The target was a four-helix bundle protein from Lewinellaceae, possibly one domain of a larger chain.

Target sequence: MTINNLPKYELYEEGSQIRRSSKSVKSTLVEGYGRRQYKQDFVKFLIYSLASNDETIDHLENLYRTKSLKEVQIYEDLHKRLITLGKKLNLFLQSVEKYHRSIK

The starting design was a 75-residue minibinder: QPPSPYPDISLDELVDMLSIFFPNASERHIRQLAEDLKEDIDFVVNFGEALSSAEGEEAARRILEYMRRRRRRRQ

Predicted complex (target, then binder):
């Protein structure tokens, strides 16, 4: 085991998870769009998108807590943007719950 | 370049989705909401890609700076 492998492994693990969860925010919205005429399916995919965004926030918080991301201004800007996206997705989910009329 | 295995969602698709579920909003407001939402989605994906690289923190900083300039110009 070498010192060079330890720092790179830690960055790879958390970075891999944040890359996966952030892409899932978009991919679940794409799936939701494709199923949008079925209320239960559309609601499900919006909930998945919200969960992926929450996961991304958790990973970002972990990167900051462990000092893998050190600059406070960058962290705060990223965190605020992710929180804002979560609020937008939740308002969208609430609107779908209220106004969607599925064929069945 | 070959198509991504993860399809993108277009601005027009977002407009279509939002207009169905916000029936009292004007067309201009729907398009503005769609633009704002797409920008945040694109930011999240670009940020995730940037942090998965060996230059993670610096790449994320550059993306944030770029997105801030884009928002100022559009306002």
């Amino acid at each position: 085991m070498t010192i060079n492998n330890l720092p790179k492994y830690e960055l790879y693990e958390e970075g891999s998870q944040i890359r996966r969860s952030s892409k899932s925010v978009k991919s679940t919205l794409v799936e939701g769009y494709g199923r949008r005429q079925y209320k239960q399916d559309f609601v499900k995919f919006l909930i998945y998108s919200l969960a992926s965004n929450d996961e991304t926030i958790d990973h970002l918080e972990n990167l900051y807590r462990t000092k893998s991301l050190k600059e406070v201004q960058i962290y705060e800007d990223l965190h605020k943007r992710l929180i804002t996206l979560g609020k937008k997705l939740n308002l969208f989910l609430q609107s779908v719950e209220k106004y969607h009329r599925s064929i069945k | 370049q070959p198509p991504s295995p993860y399809p993108d969602i277009s601005l027009d698709e977002l407009v279509d989705m939002l207009s169905i579920f916000f029936p009292n909003a004007s067309e201009r407001h729907i398009r503005q909401l769609a633009e704002d939402l797409k920008e945040d989605i694109d930011f999240v994906v670009n940020f995730g890609e940037a942090l998965s690289s060996a230059e993670g923190e610096e790449a994320a900083r550059r993306i944030l700076e770029y997105m801030r300039r884009r928002r100022r110009r559009r306002q």

The site lay along the target's helices. It combined an aromatic patch (Tyr33, Phe42, Phe92) with an aliphatic stretch (Ile18, Leu78, Leu82, Leu85), bordered by basic residues such as Lys23, Lys26, Arg81 and Lys88. All structures and binding effects described here were computed by a prediction model, not measured in a laboratory.

## Variant 1: P7Y/E49W

The binder's loop residue Pro7 rested on target Val30, while Glu49, in helix 2, lay against target Arg19 and formed a salt bridge with Lys23. With both replaced by aromatics, predicted affinity fell. Tyr7 added a hydrogen bond involving backbone with target Lys26, but Trp49 retained only Arg19. The lost charge pair may have contributed.

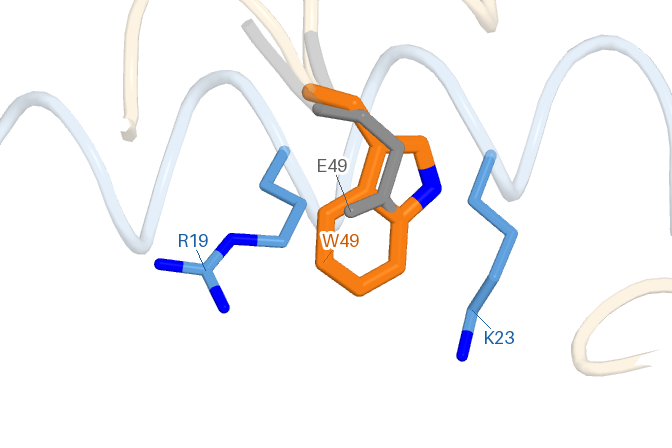
E49W beside Arg19 and Lys23, with the old side chain gray, the new one orange and target residues blue. The close-ups each come from a single predicted structure, whose polar contacts are dashed; the discussion ignores those that don't recur across predictions.

## Variant 2: I9V/R61P

Ile9, in the binder's opening loop, touched target Leu29, and Arg61, in helix 3, touched target Ile74. This variant underperformed the starting design in silico. Val9 met target Lys26 instead, and Pro61 had no stable partner. Proline tends to disrupt helices, although the shorter Val9 could also have been responsible.

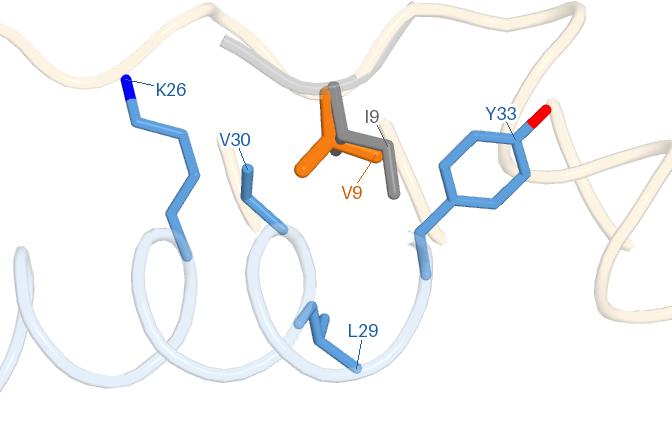
I9V with target Lys26, Leu29, Val30 and Tyr33.

## Variant 3: G48H

Gly48, in binder helix 2, only grazed target Ile18, Arg19 and Ser22. The modelled interface deteriorated sharply, and the binder could no longer be placed with confidence. Glycine has no side chain, so it probably allowed a close approach that left no room for a histidine ring.

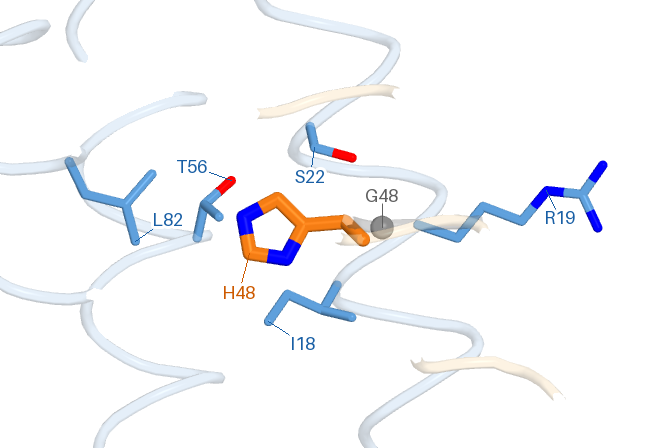
G48H with target Ile18, Arg19, Ser22, Thr56 and Leu82.

## Variant 4: F43I

Phe43, in binder helix 2, lay against target Leu78 and Arg81. Predicted affinity held roughly level, and the change was not kept. Ile43 touched only Arg81, while contacts elsewhere were both gained and lost. The aromatic ring seemed dispensable.

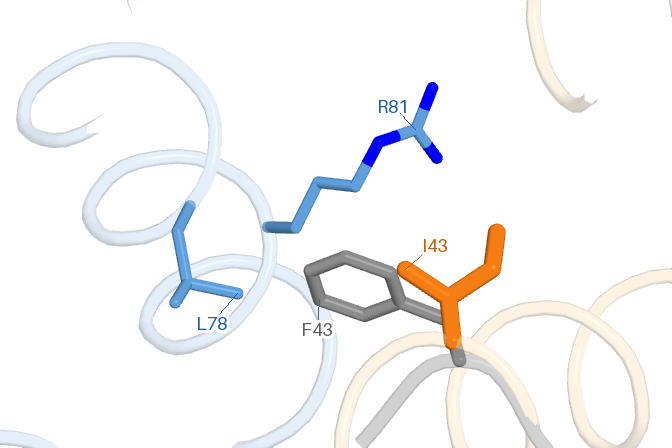
F43I beside target Leu78 and Arg81.

## Variant 5: A25N

Ala25 sat in a binder loop with no lasting target contact. The variant outperformed the starting design in silico and became the current lead. Asn25 did not engage the target either, but nearby Pro23 now met target Tyr99. Asparagine often suits turns and may have settled the loop, though the contacts did not establish this.

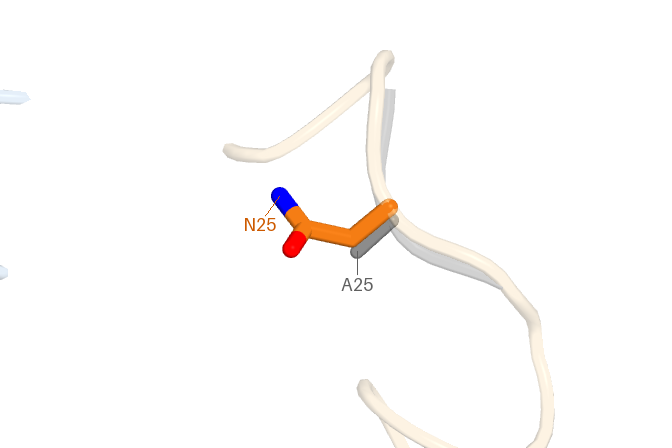
A25N, with no target residue near enough to draw.

## Variant 6: E13Y

The binder's Glu13, in helix 1, leaned on target Tyr33. Against the current lead, predicted affinity fell. Tyr13 touched target Tyr33 and Val30 and hydrogen-bonded to the Val30 backbone, but the salt bridge from binder Asp8 to target Lys26 was among the contacts lost. The local gain apparently did not cover the costs.

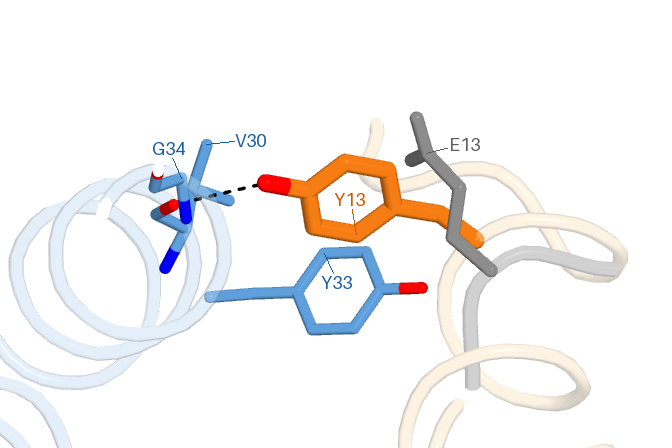
E13Y with target Val30, Tyr33 and Gly34.

## Variant 7: D40Q/F43L

In binder helix 2, Asp40 touched target Leu85 and formed a salt bridge with Lys88, while Phe43 covered target Leu78 and Arg81. The modelled interface deteriorated. Neutral Gln40 made only glancing contact, and Leu43 kept Arg81 alone. Since F43I had been tolerated, losing Asp40 was the likelier cause, even though binder Asp36 took over the pairing with Lys88.

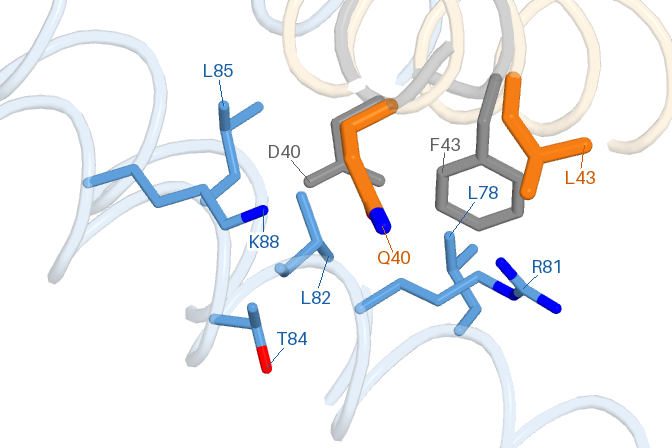
D40Q/F43L with target residues including Leu78, Arg81, Leu85 and Lys88.

## Variant 8: E13V/D16L

Both acids lay in binder helix 1, Glu13 against target Tyr33 and Asp16 just brushing it. The hydrophobic pair underperformed the current lead in silico. Val13 and Leu16 both touched Tyr33, but binder Arg71 came near the like-charged target Lys88. Taken with E13Y, this hinted that this edge preferred an acid to extra nonpolar surface.

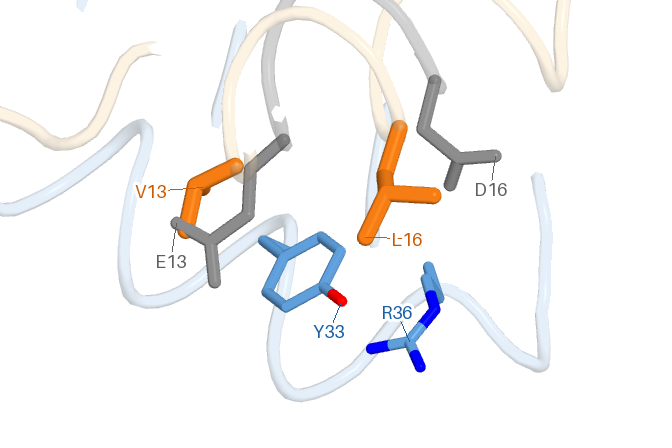
E13V/D16L beside target Tyr33 and Arg36.

## Variant 9: S52A

Ser52, in the loop after binder helix 2, rested on target Gly15 and Arg19. The variant performed about the same in silico, so the current lead stood. Ala52 kept both partners, suggesting that the serine hydroxyl contributed little.

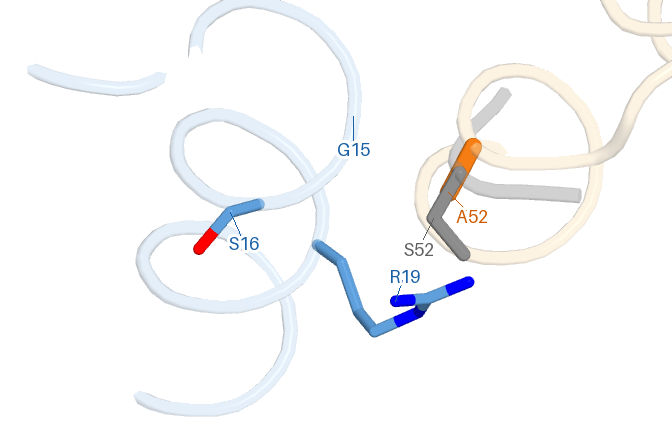
S52A with target Gly15, Ser16 and Arg19.

## Variant 10: P7Y/E49Q

In the current lead, Pro7 skimmed target Lys26 and Val30, and Glu49 was paired with target Lys23. Predicted affinity fell. Tyr7 hardly reached Val30, and Gln49 lay on target Arg19 without a salt bridge. Glutamine keeps glutamate's size but not its charge; however, the recurring P7Y prevented a clean test of that difference.

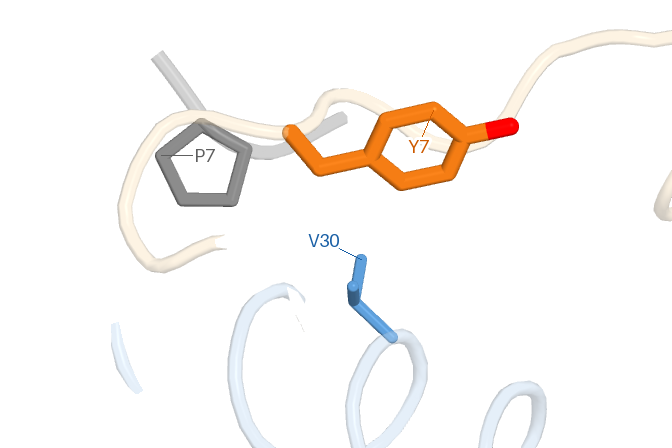
P7Y beside target Val30.

## Variant 11: E49G

Here the binder's Glu49, the partner of target Lys23, was changed alone. The modelled interface deteriorated. Gly49 only brushed target Arg19, and binder Asp40 lost its packing against target Lys88. Every replacement at position 49 had removed the acid, pointing to a useful charge on this basic rim, though glycine may also have loosened the helix.

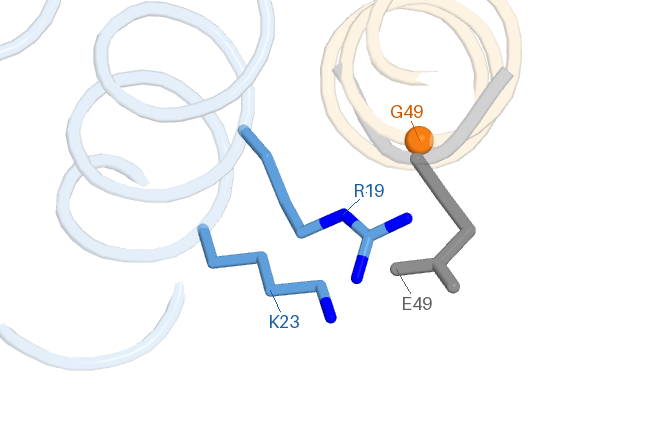
E49G beside target Arg19 and Lys23.

## Variant 12: I20E/S52E

Ile20, in binder helix 1, had no consistent target partner, and Ser52 touched target Gly15 and Arg19. Predicted affinity rose, and this variant became the current lead.

Glu20 still made no steady contact, while Glu52 formed a hydrogen bond involving backbone with Arg19. Binder Leu51 reached target Gly15, and binder Glu55 reached target Tyr12 and Glu13. The Glu49 salt bridge disappeared, so it was not essential. Added negative charge may have suited the basic site, but neither change could be credited alone.

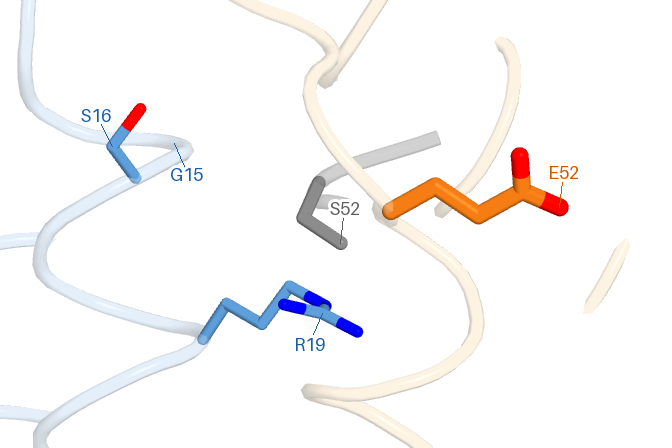
S52E with target Gly15, Ser16 and Arg19.

## Variant 13: I41W

Ile41, in binder helix 2, sat against target Lys26 and Leu29. The variant underperformed the current lead in silico by a wide margin. Trp41 additionally reached target Val25 and Leu85, but the binder shifted: its Ile9 and Glu13 left target Tyr33, and its Val44 left Leu85. The bulky indole probably acted as a wedge.

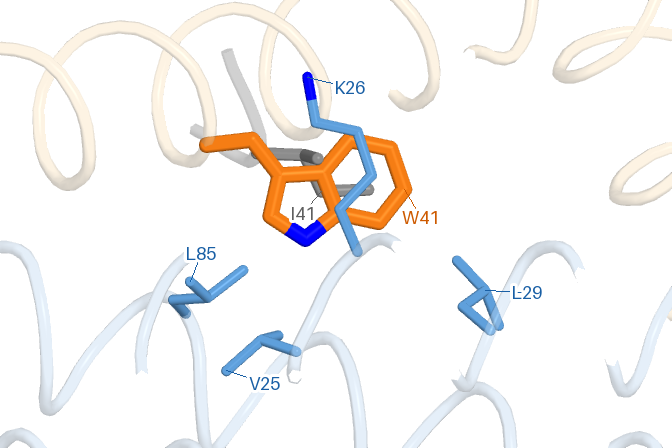
I41W among target Val25, Lys26, Leu29 and Leu85.

## Variant 14: P3F/L37M

Pro3, near the binder's N-terminus, had no regular contact, and Leu37, in helix 2, lightly touched target Leu85, Lys88, Leu89 and Phe92. Predicted affinity fell steeply. Phe3 found no partner, while Met37 pressed on Lys88 and Leu89. Binder Ile9, Val44 and Val45 lost their respective contacts with target Tyr33, Leu85 and Lys26. The longer methionine may have disturbed the fit, but its effect was not isolated.

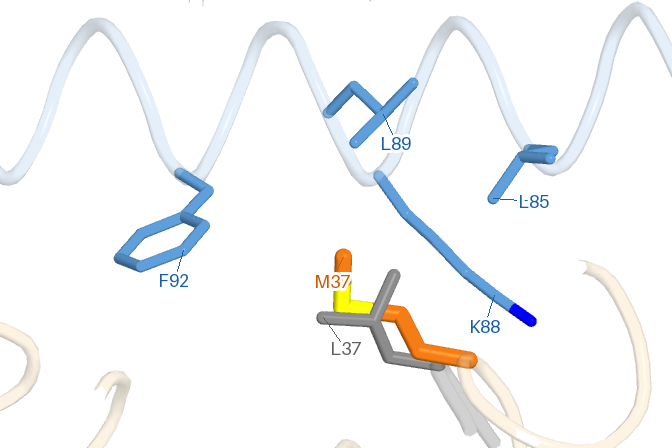
L37M with target Leu85, Lys88, Leu89 and Phe92.

## Variant 15: L18F/D40F

Leu18, in binder helix 1, met target Phe92, while Asp40 touched target Leu85 and paired with Lys88. The modelled interface deteriorated severely, leaving no reliable placement of the binder. As with D40Q, an acid facing basic residues had been removed, though crowding by either new ring was also possible.

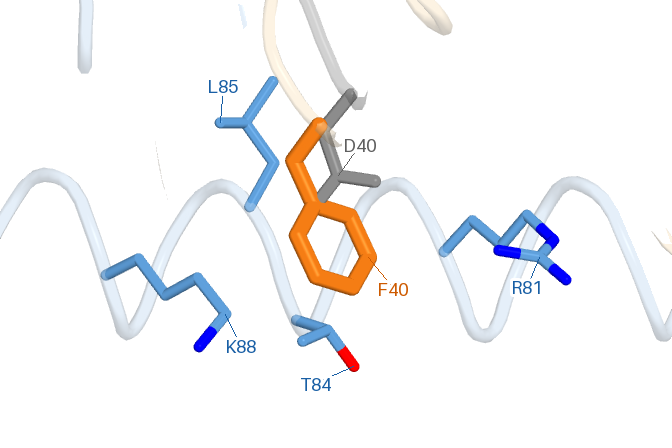
D40F with target Arg81, Thr84, Leu85 and Lys88.

## Variant 16: M17V/L18F

In binder helix 1, Met17 contacted target Tyr33, Phe42 and Phe92, and Leu18 shared Phe92. This pair outperformed the current lead in silico and replaced it.

Val17 and Phe18 kept those partners, while binder Ile9, Phe21 and Ile41 gained target Val30, Tyr99 and Leu85, respectively. The smaller valine may have made room for the ring. The previous result therefore probably reflected either D40F or a poor fit of Phe18 beside Met17.

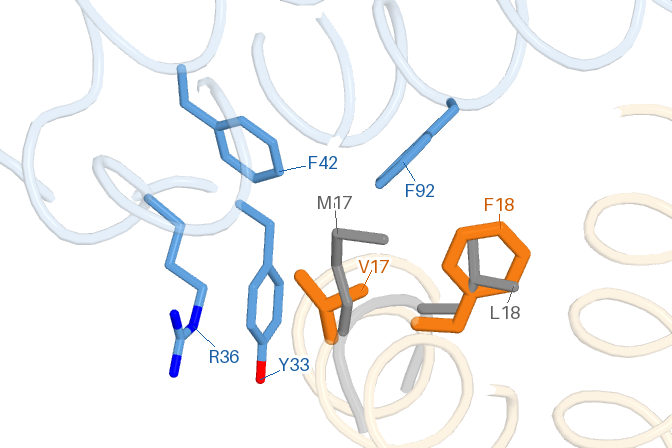
M17V/L18F with target Tyr33, Arg36, Phe42 and Phe92.

## Variant 17: P2L

Pro2, in the binder's opening loop, made no persistent target contact. Predicted affinity was essentially unchanged, and the current lead was retained. Leu2 was equally uninvolved, and binder Ile63 lost contact with target Leu69 at no evident cost.

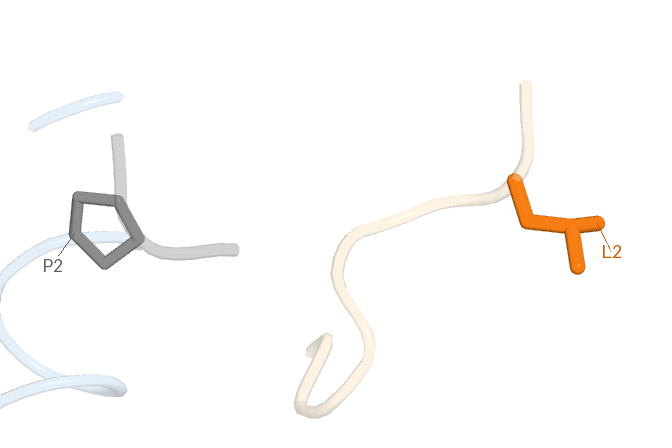
P2L, with the old binder overlaid on the new pose and no target residue near enough to draw.

## What the target wanted from a binder

The best design was variant 16, carrying M17V/L18F/I20E/A25N/S52E. It far outperformed the starting design in silico, and its interface was predicted with confidence.

Final sequence: QPPSPYPDISLDELVDVFSEFFPNNSERHIRQLAEDLKEDIDFVVNFGEALESAEGEEAARRILEYMRRRRRRRQ

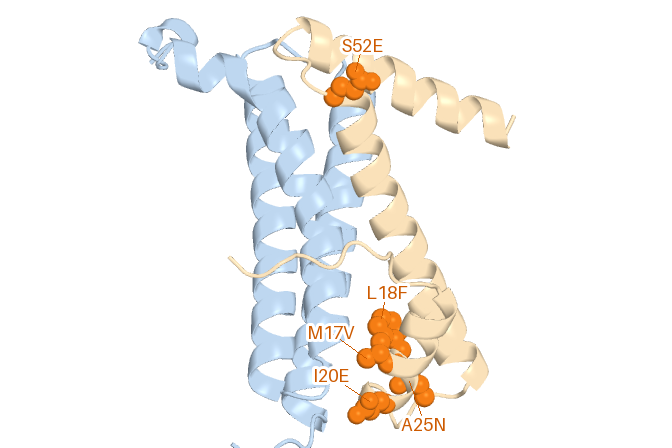
The final complex, with the target pale blue, the binder pale orange and side chains differing from the start as orange spheres.

The predictions favored closely fitted hydrophobic side chains at the center. Binder Val17, Phe18, Phe21 and Phe22 covered the target's aromatic patch, with Phe21 and Pro23 reaching Tyr99. Binder Ile41, Val44, Phe47 and Leu51 followed the surface formed by target Leu29, Leu85, Leu82, Leu78 and Ile18. Position 43 accepted either phenylalanine or isoleucine.

Around this core, the predictions favored acids. Binder Asp8 paired with target Lys26, Asp40 with Arg81 and Lys88, and Glu57 with Lys70, while binder Glu55 hydrogen-bonded to the target backbone from Glu14 to Ser16. Glutamate was also preferred at binder positions 13 and 49, and asparagine at loop position 25.

The clearest things to avoid were added bulk at binder positions 41 and 48. Less certainly, because they came paired with other changes, the predictions disfavored removing the acid at 40, methionine at 37, tyrosine at 7 and proline within helix 3.